# A minibinder for a bacterial N-acetyltransferase

Target, a bacterial N-acetyltransferase: MIHPLADVQSQKIGEGTTIWQFCVVLKNAAIGKNCNINCQVFIENKVVIGDNVTIKPGVQIWDGITVEDDVFIGPNVTFTNDLFPKSKNQNFNLKETIIKKELQ

Starting binder: SSSSYPAFLDSEEFAEFMQHFAEGDPGEGEQIEQLKEMIDFIRKQLKDRDMPEQRRRMFERMLKSFERMLKRLQ

Predicted starting complex, target first:
Amino acid sequence: MIHPLADVQSQKIGEGTTIWQFCVVLKNAAIGKNCNINCQVFIENKVVIGDNVTIKPGVQIWDGITVEDDVFIGPNVTFTNDLFPKSKNQNFNLKETIIKKELQ
Amino acid sequence: SSSSYPAFLDSEEFAEFMQHFAEGDPGEGEQIEQLKEMIDFIRKQLKDRDMPEQRRRMFERMLKSFERMLKRLQ
């Protein structure tokens, strides 16, 4: 079920997944089955979310993040794939990040 | 605290704002007001010239989506 006030551009949404109001899910993201995506969650393009994942409100998940099955992500957490900026004009490179069930 | 995740350079203001949208589905009238509040908050944040580019891009995408949603409700 996708809430009418969610901007879900992706076609790769698993059966039984609920996406609540004010979410933004970009076109290339993939979300597995039986997830609960609470309101105001931002999910970028190069994001893979597994099955049975719960994401609490206000979470932002940027490119390069993979969330494994059965993960619970608490509210107001931002996951980025930026390298820490050094004191110079460094360009960051996206790195794959895997969020496991043990994150709380 | 594992260090395997890059720390997001986030404003305390944004985190506190997001806590106002606690769990649950607000009524339709409240949805319009919450949407207006989110739009106002994002517009204020986008005035920060020192915002990291990836965060600015996120806010710009969110703002566009929220403004479209608001138009549909009005």
């Amino acid at each position: 079920m996708i809430h009418p006030l969610a901007d879900v551009q992706s076609q790769k949404i698993g059966e039984g997944t609920t996406i609540w109001q004010f979410c933004v899910v970009l076109k290339n993201a993939a979300i597995g089955k039986n997830c609960n995506i609470n309101c105001q969650v931002f999910i970028e393009n190069k994001v893979v979310i597994g099955d049975n994942v719960t994401i609490k409100p206000g979470v932002q998940i940027w490119d390069g993040i993979t969330v494994e099955d059965d993960v619970f992500i608490g509210p107001n957490v931002t996951f980025t794939n930026d390298l820490f900026p050094k004191s110079k004009n460094q360009n960051f490179n996206l790195k794959e990040t895997i969020i496991k069930k043990e994150l709380q | 605290s594992s260090s395997s995740y890059p720390a997001f350079l986030d404003s305390e203001e944004f985190a506190e704002f997001m806590q106002h949208f606690a769990e649950g589905d607000p009524g339709e009238g409240e949805q319009i007001e919450q949407l207006k509040e989110m739009i106002d908050f994002i517009r204020k944040q986008l005035k920060d010239r020192d915002m990291p580019e990836q965060r600015r891009r996120m806010f710009e995408r969110m703002l566009k989506s929220f403004e479209r949603m608001l138009k549909r409700l009005q």

Every structure and outcome here comes from a computer prediction, and none has been measured in an experiment.

## The binder's loops and helices

Problem: What do Y5L and A7P in the binder's N-terminal loop do together with M58S in helix 3?

Solution: The variant is disfavored by the calculation, so the starting design remains the current lead. Neither can be placed reliably on the target, which leaves no contacts to explain the difference.

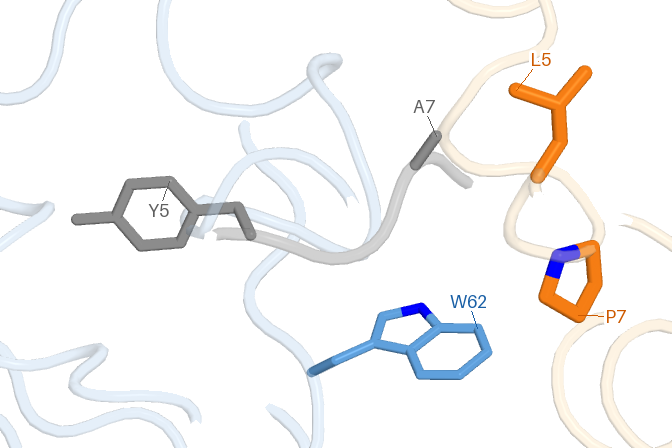
Y5L and A7P with target W62, the old binder laid onto the new pose; in close-ups, old side chains are gray, new ones orange and target residues blue. Only one of the repeated predictions is pictured each time, with dashes for its possible hydrogen bonds; some don't hold up in repeat predictions, and the text doesn't count them.

Problem: What does Y5L do by itself?

Solution: Predicted binding is essentially unchanged, and the swap is not kept. The leucine finds no lasting partner on the target. This suggests that the previous loss involves A7P, M58S or the combination.

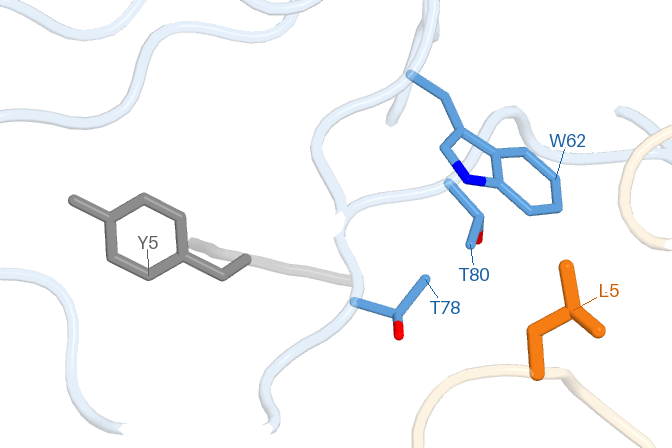
Y5L with target W62, T78 and T80, the old binder laid onto the new pose.

Problem: How does M58L, in helix 3, compare with the current lead?

Solution: It is predicted to weaken binding. Both poses are uncertain, so contacts offer no explanation. Since both side chains are hydrophobic, methionine's flexible, unbranched shape may matter here.

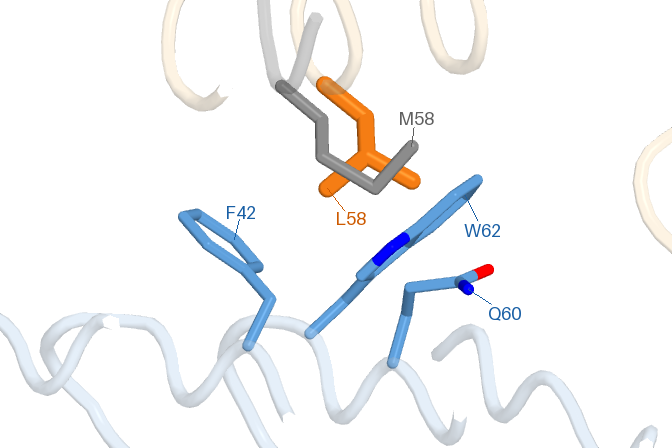
M58L with target F42, Q60 and W62.

Problem: What follows from Q19D in helix 1, D25S in the next loop and L35I in helix 2?

Solution: Together they are predicted to destabilize the complex. The binder's placement stays unresolved. Aspartate and isoleucine generally suit helices less well than the residues they replace, which could contribute.

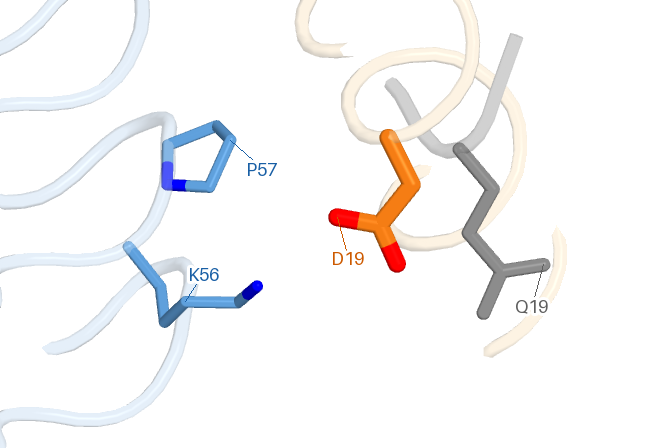
Q19D with target K56 and P57, the old binder laid onto the new pose.

Problem: How does the binder fare with the loop swaps P6Y and E23M, plus L35E in helix 2?

Solution: The calculation disfavors this set. It replaces a hydrophobic helix residue with a charged one and adds nonpolar bulk to two loops, but without a trustworthy pose the cause stays open.

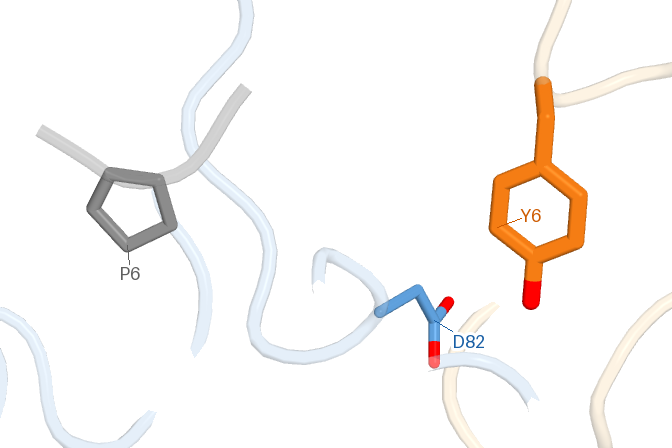
P6Y with target D82, the old binder laid onto the new pose.

Problem: What is the effect of R55I in helix 3?

Solution: The calculation is indifferent, and R55 stays. Trading a long, positive side chain for a branched hydrophobic one leaves the binder's position as uncertain as before.

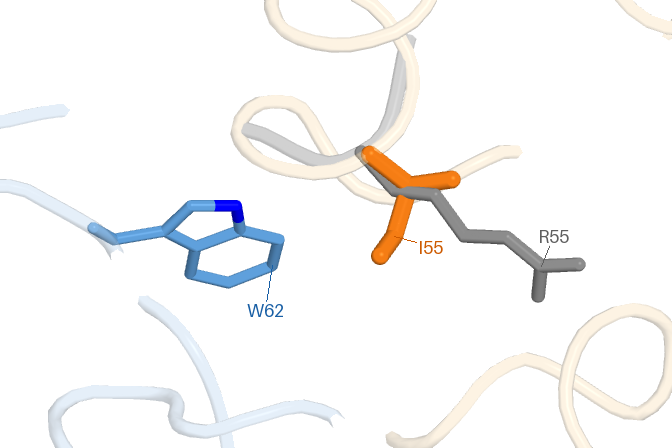
R55I with target W62.

## Binder helices 1 and 2, and target F22 and Q40

Problem: What happens when F21A removes an aromatic ring from helix 1?

Solution: The swap is predicted to strengthen binding, and this variant becomes the current lead. The binder now takes a defined pose, with helices 1 and 2 at target Q40 and F22 and helix 3 running from target W62 to D7. A21 itself makes no consistent contact, so the gain plausibly comes from removing a ring that obstructs this arrangement.

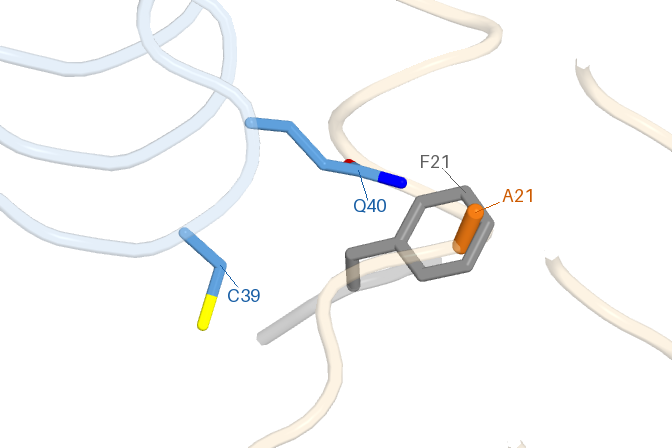
F21A with target C39 and Q40.

Problem: With A21 in place, what do S3Q in the N-terminal loop, M18L in helix 1 and S65R in helix 3 do?

Solution: They are predicted to destabilize the complex. In the current lead, binder M18 rests against target Q40, binder S65 hydrogen-bonds to target D7, and S3 has no regular partner. The variant loses its defined pose. Arginine may be too large for position 65 despite the nearby negative charge, though that swap is not isolated.

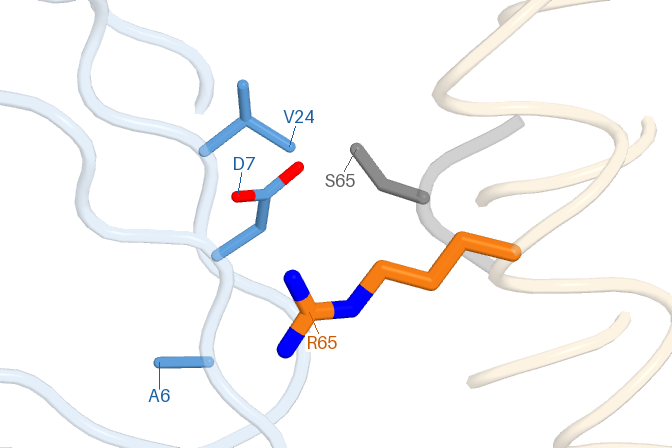
S65R with target A6, D7 and V24.

Problem: What comes of combining S3I in the loop, L35M in helix 2 and M58P in helix 3?

Solution: This variant is strongly disfavored by the calculation. Beforehand, binder L35 lies against target F22, and binder M58 against target F42, Q60 and W62; afterward, no reliable pose remains. Proline is a likely culprit, since it disrupts helices and lacks methionine's reach, but the other swaps may share the cost.

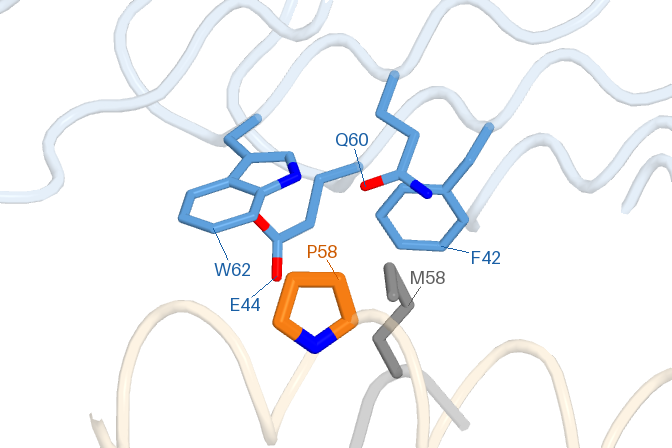
M58P with target F42, E44, Q60 and W62.

Problem: How does the single swap M38D in helix 2 fare?

Solution: It is predicted to weaken binding greatly. The methionine sits against target F22 and Q40, and with aspartate the binder's placement becomes uncertain. Burying a negative charge beside an aromatic ring is probably costly, and aspartate may also unsettle the helix.

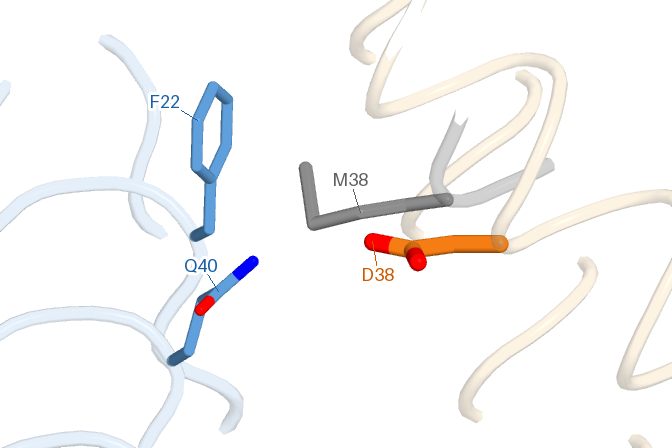
M38D with target F22 and Q40.

Problem: What do S11D in the loop and F14K and A21Q in helix 1 do together?

Solution: The calculation disfavors them. None of the three original residues touches the target consistently, so lost contacts do not explain why the pose becomes unreliable. Glutamine may restore unwanted bulk at binder position 21, or losing F14 may disturb the binder's own packing.

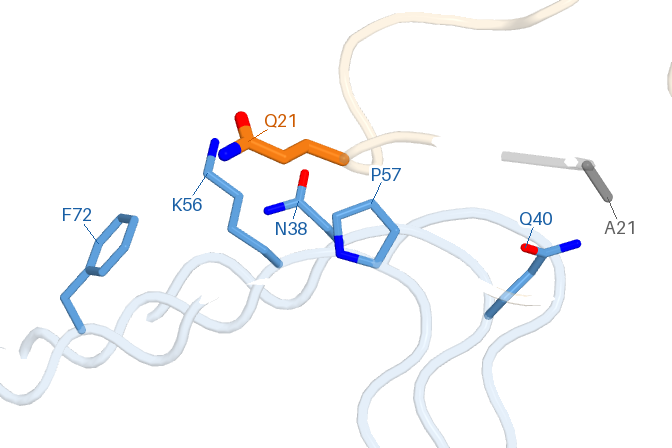
A21Q with target N38, Q40, K56, P57 and F72, the variant laid onto the earlier design's pose.

Problem: What does L35V do in helix 2?

Solution: Valine is predicted to destabilize the complex. Leucine reaches target F22, whereas the variant has no settled position. Valine is still hydrophobic, but it is shorter and branches next to the backbone, so it may serve both the contact and the helix less well.

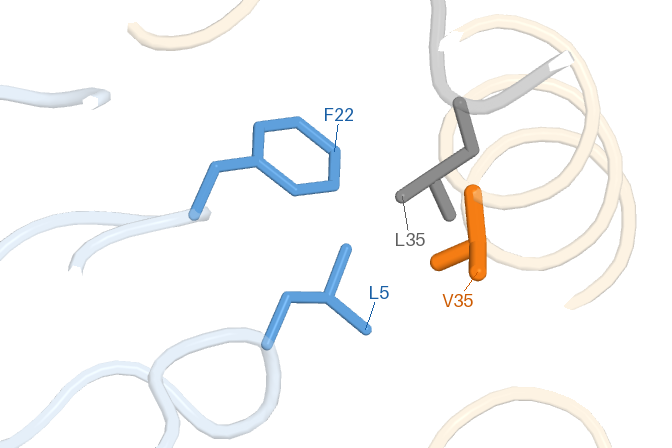
L35V with target L5 and F22.

Problem: And what does L35Q do at the same position?

Solution: Glutamine is predicted to weaken binding sharply. Again the pose is lost. A polar amide costs more than valine does, suggesting that this spot beside target F22 calls for a nonpolar side chain as well as a suitable shape.

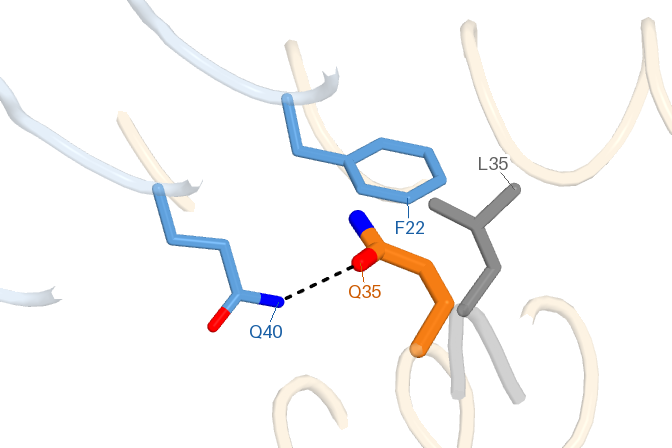
L35Q with target F22 and Q40.

## Binder helix 3, from target W62 to D7

Problem: How does the binder respond to the loop swaps Y5L and G27T with R61H in helix 3?

Solution: The calculation favors the variant, and all three swaps enter the current lead. Binder R61 touches target L26 and forms a salt bridge with target E44. In a shifted pose, H61 gives up that bridge and lies against target L26 and F42, a nonpolar pair that may suit its compact ring. Neither loop position makes lasting contact, but indirect contributions cannot be excluded.

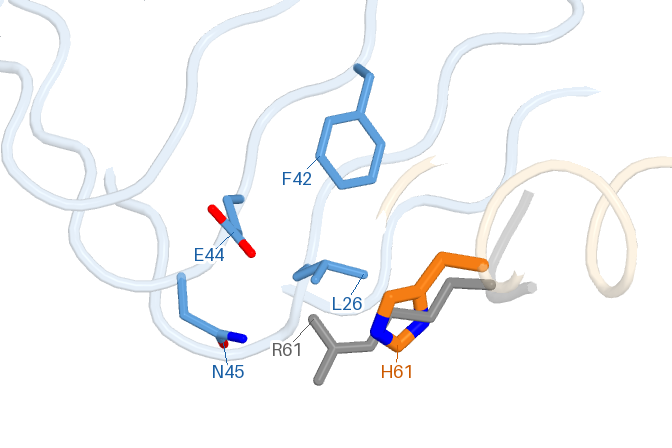
R61H with target L26, F42, E44 and N45.

Problem: What results from E23A in the loop after helix 1, with R55Y and S65A in helix 3?

Solution: These swaps are predicted to stabilize the complex, and all are carried forward. Y55 meets target W62 as the arginine does, now pairing two aromatic side chains. A65 stays against target D7 but loses serine's hydrogen bond and its contact with target V24. The pose moves, and binder M62 eases away from target F42. Aromatic packing or alanine's preference for helices may outweigh these losses, though no single swap can be credited.

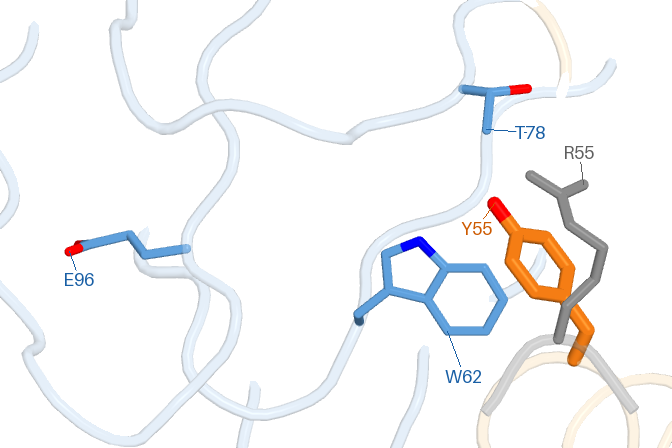
R55Y with target W62, T78 and E96.

Problem: What do Y55W, R57Y and M62V, all in helix 3, do?

Solution: They are predicted to weaken binding. W55 spreads over target Q60, W62 and T78, and V62 sits against target V24 and F42, which M62 only grazes. Y57 touches target L26 and E44, but cannot replace the salt bridge from R57 to E44. Binder H61 also leaves target F42 as the pose shifts. The added packing perhaps fails to repay those two losses.

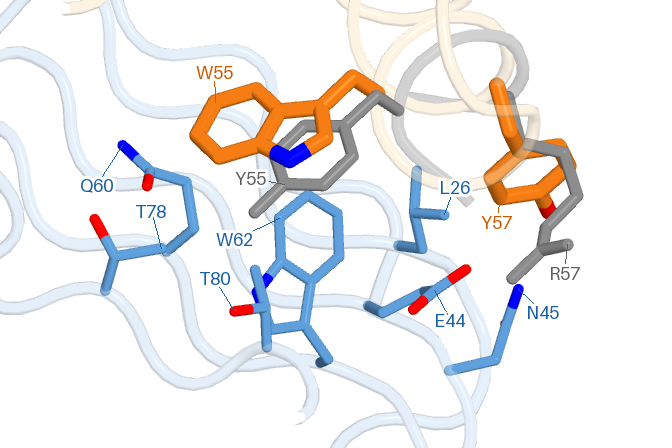
Y55W and R57Y with target L26, E44, N45, Q60, W62, T78 and T80.

## Around target F22, Q40 and W62

Problem: What is the effect of M38S in helix 2?

Solution: Predicted stability is about the same, and the current lead keeps M38. Serine loses methionine's contact with target F22 and only brushes target Q40. As the binder resettles, its Q34 leaves target F22 while its F66 reaches target Q40, possibly compensating. The earlier M38D penalty may therefore reflect aspartate itself more than the missing methionine, although that swap is made in a different lead.

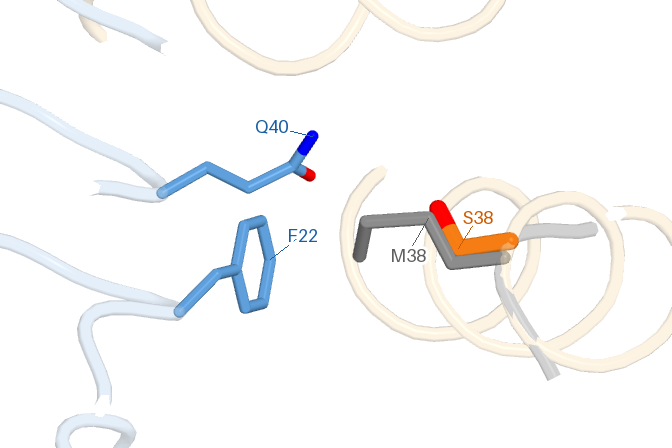
M38S with target F22 and Q40.

Problem: How does Q54K in helix 3 fare?

Solution: It is predicted to strengthen binding and joins the current lead. Both glutamine and lysine lie against target W62, but the pose adjusts and binder M18 gains contact with target F79. Lysine's long carbon chain and positive charge may suit tryptophan's electron-rich ring, and the new helix 1 contact may also help.

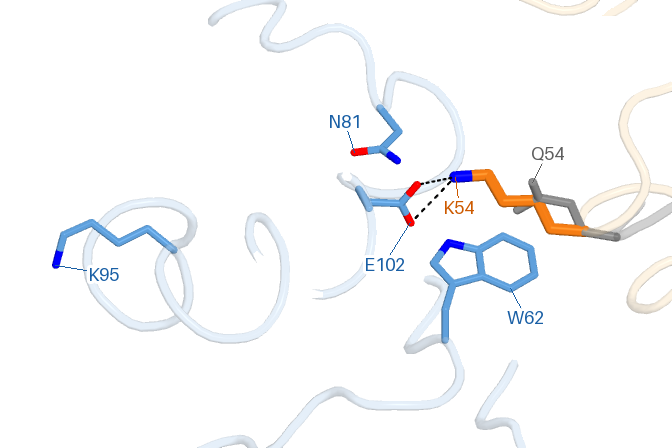
Q54K with target W62, N81, K95 and E102.

Problem: What happens with A21I in helix 1 and Q31E and M38S in helix 2?

Solution: The calculation disfavors this variant heavily. In the current lead, binder A21 nestles against target Q40 and P57, with a backbone hydrogen bond to Q40. I21 instead touches target F22 and Q40, and the backbone bonds to Q40 from binder positions 17 and 21 both disappear. In the shifted pose, binder A22 takes over the contact with target P57.

Binder E31 keeps glutamine's contact with target L5 but loses target F22, as does S38. Since M38S alone is neutral in an earlier lead, bulk at position 21 or charge at 31 seems the likelier cause, though the swaps may interact.

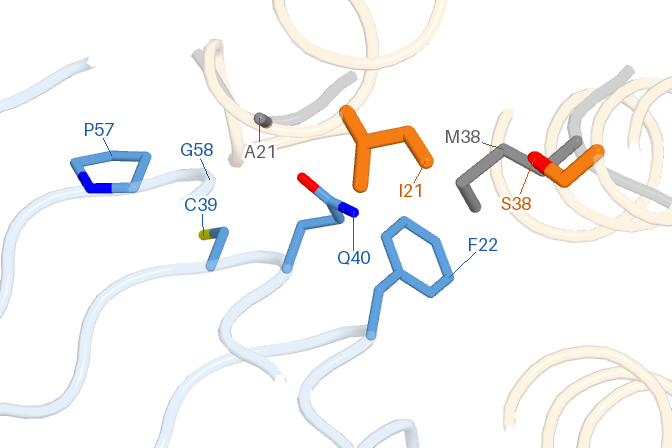
A21I and M38S with target F22, C39, Q40, P57 and G58.

## The whole interface

The best design overall is the variant that adds Q54K: SSSSLPAFLDSEEFAEFMQHAAAGDPTEGEQIEQLKEMIDFIRKQLKDRDMPEKYRRMFEHMLKAFERMLKRLQ

It carries Y5L, F21A, E23A, G27T, Q54K, R55Y, R61H and S65A. The calculation favors it far above the start and models its interface with confidence.

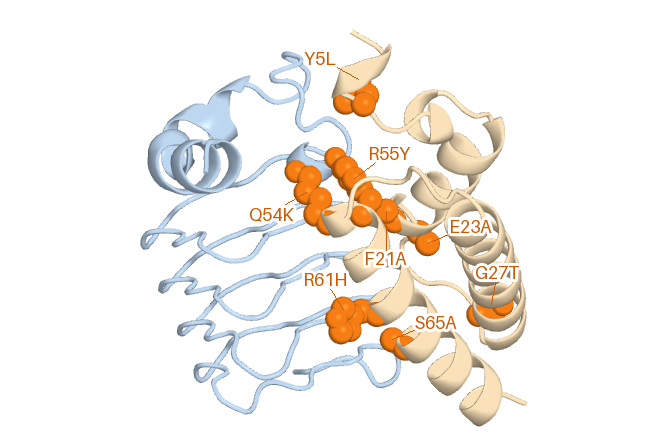
The final complex, with the target pale blue, the binder pale orange and side chains that differ from the start as orange spheres.

The predictions favor a binder that covers two aromatic regions of the target. At the first, binder M58 spans target F42, Q60, W62 and F79, and methionine is preferred even to leucine. Binder K54 and Y55 lie against target W62, and binder H61 against target L26 and F42. Lysine's benefit is isolated, whereas the two rings arrive with other swaps. Hydrophobic binder residues L9, F14 and M18 cover target F79.

At the second, target F22 is surrounded by binder Q31, Q34, L35, M38, F66 and M69. Leucine is the preferred residue among those tried at 35, while 38 tolerates serine as a single swap. Nearby, small alanine is favored at binder position 21, apparently letting helix 1 approach target Q40 for backbone hydrogen bonds. Positive side chains complement the acidic edges, with binder R57 pairing with target E44 and binder R68 with target D7.

The predictions argue against bulk at binder position 21, a shorter or polar residue at 35 and aspartate at 38. On the less direct evidence of combined swaps, they also discourage proline at 58, arginine at 65 and giving up the positive charge at 57.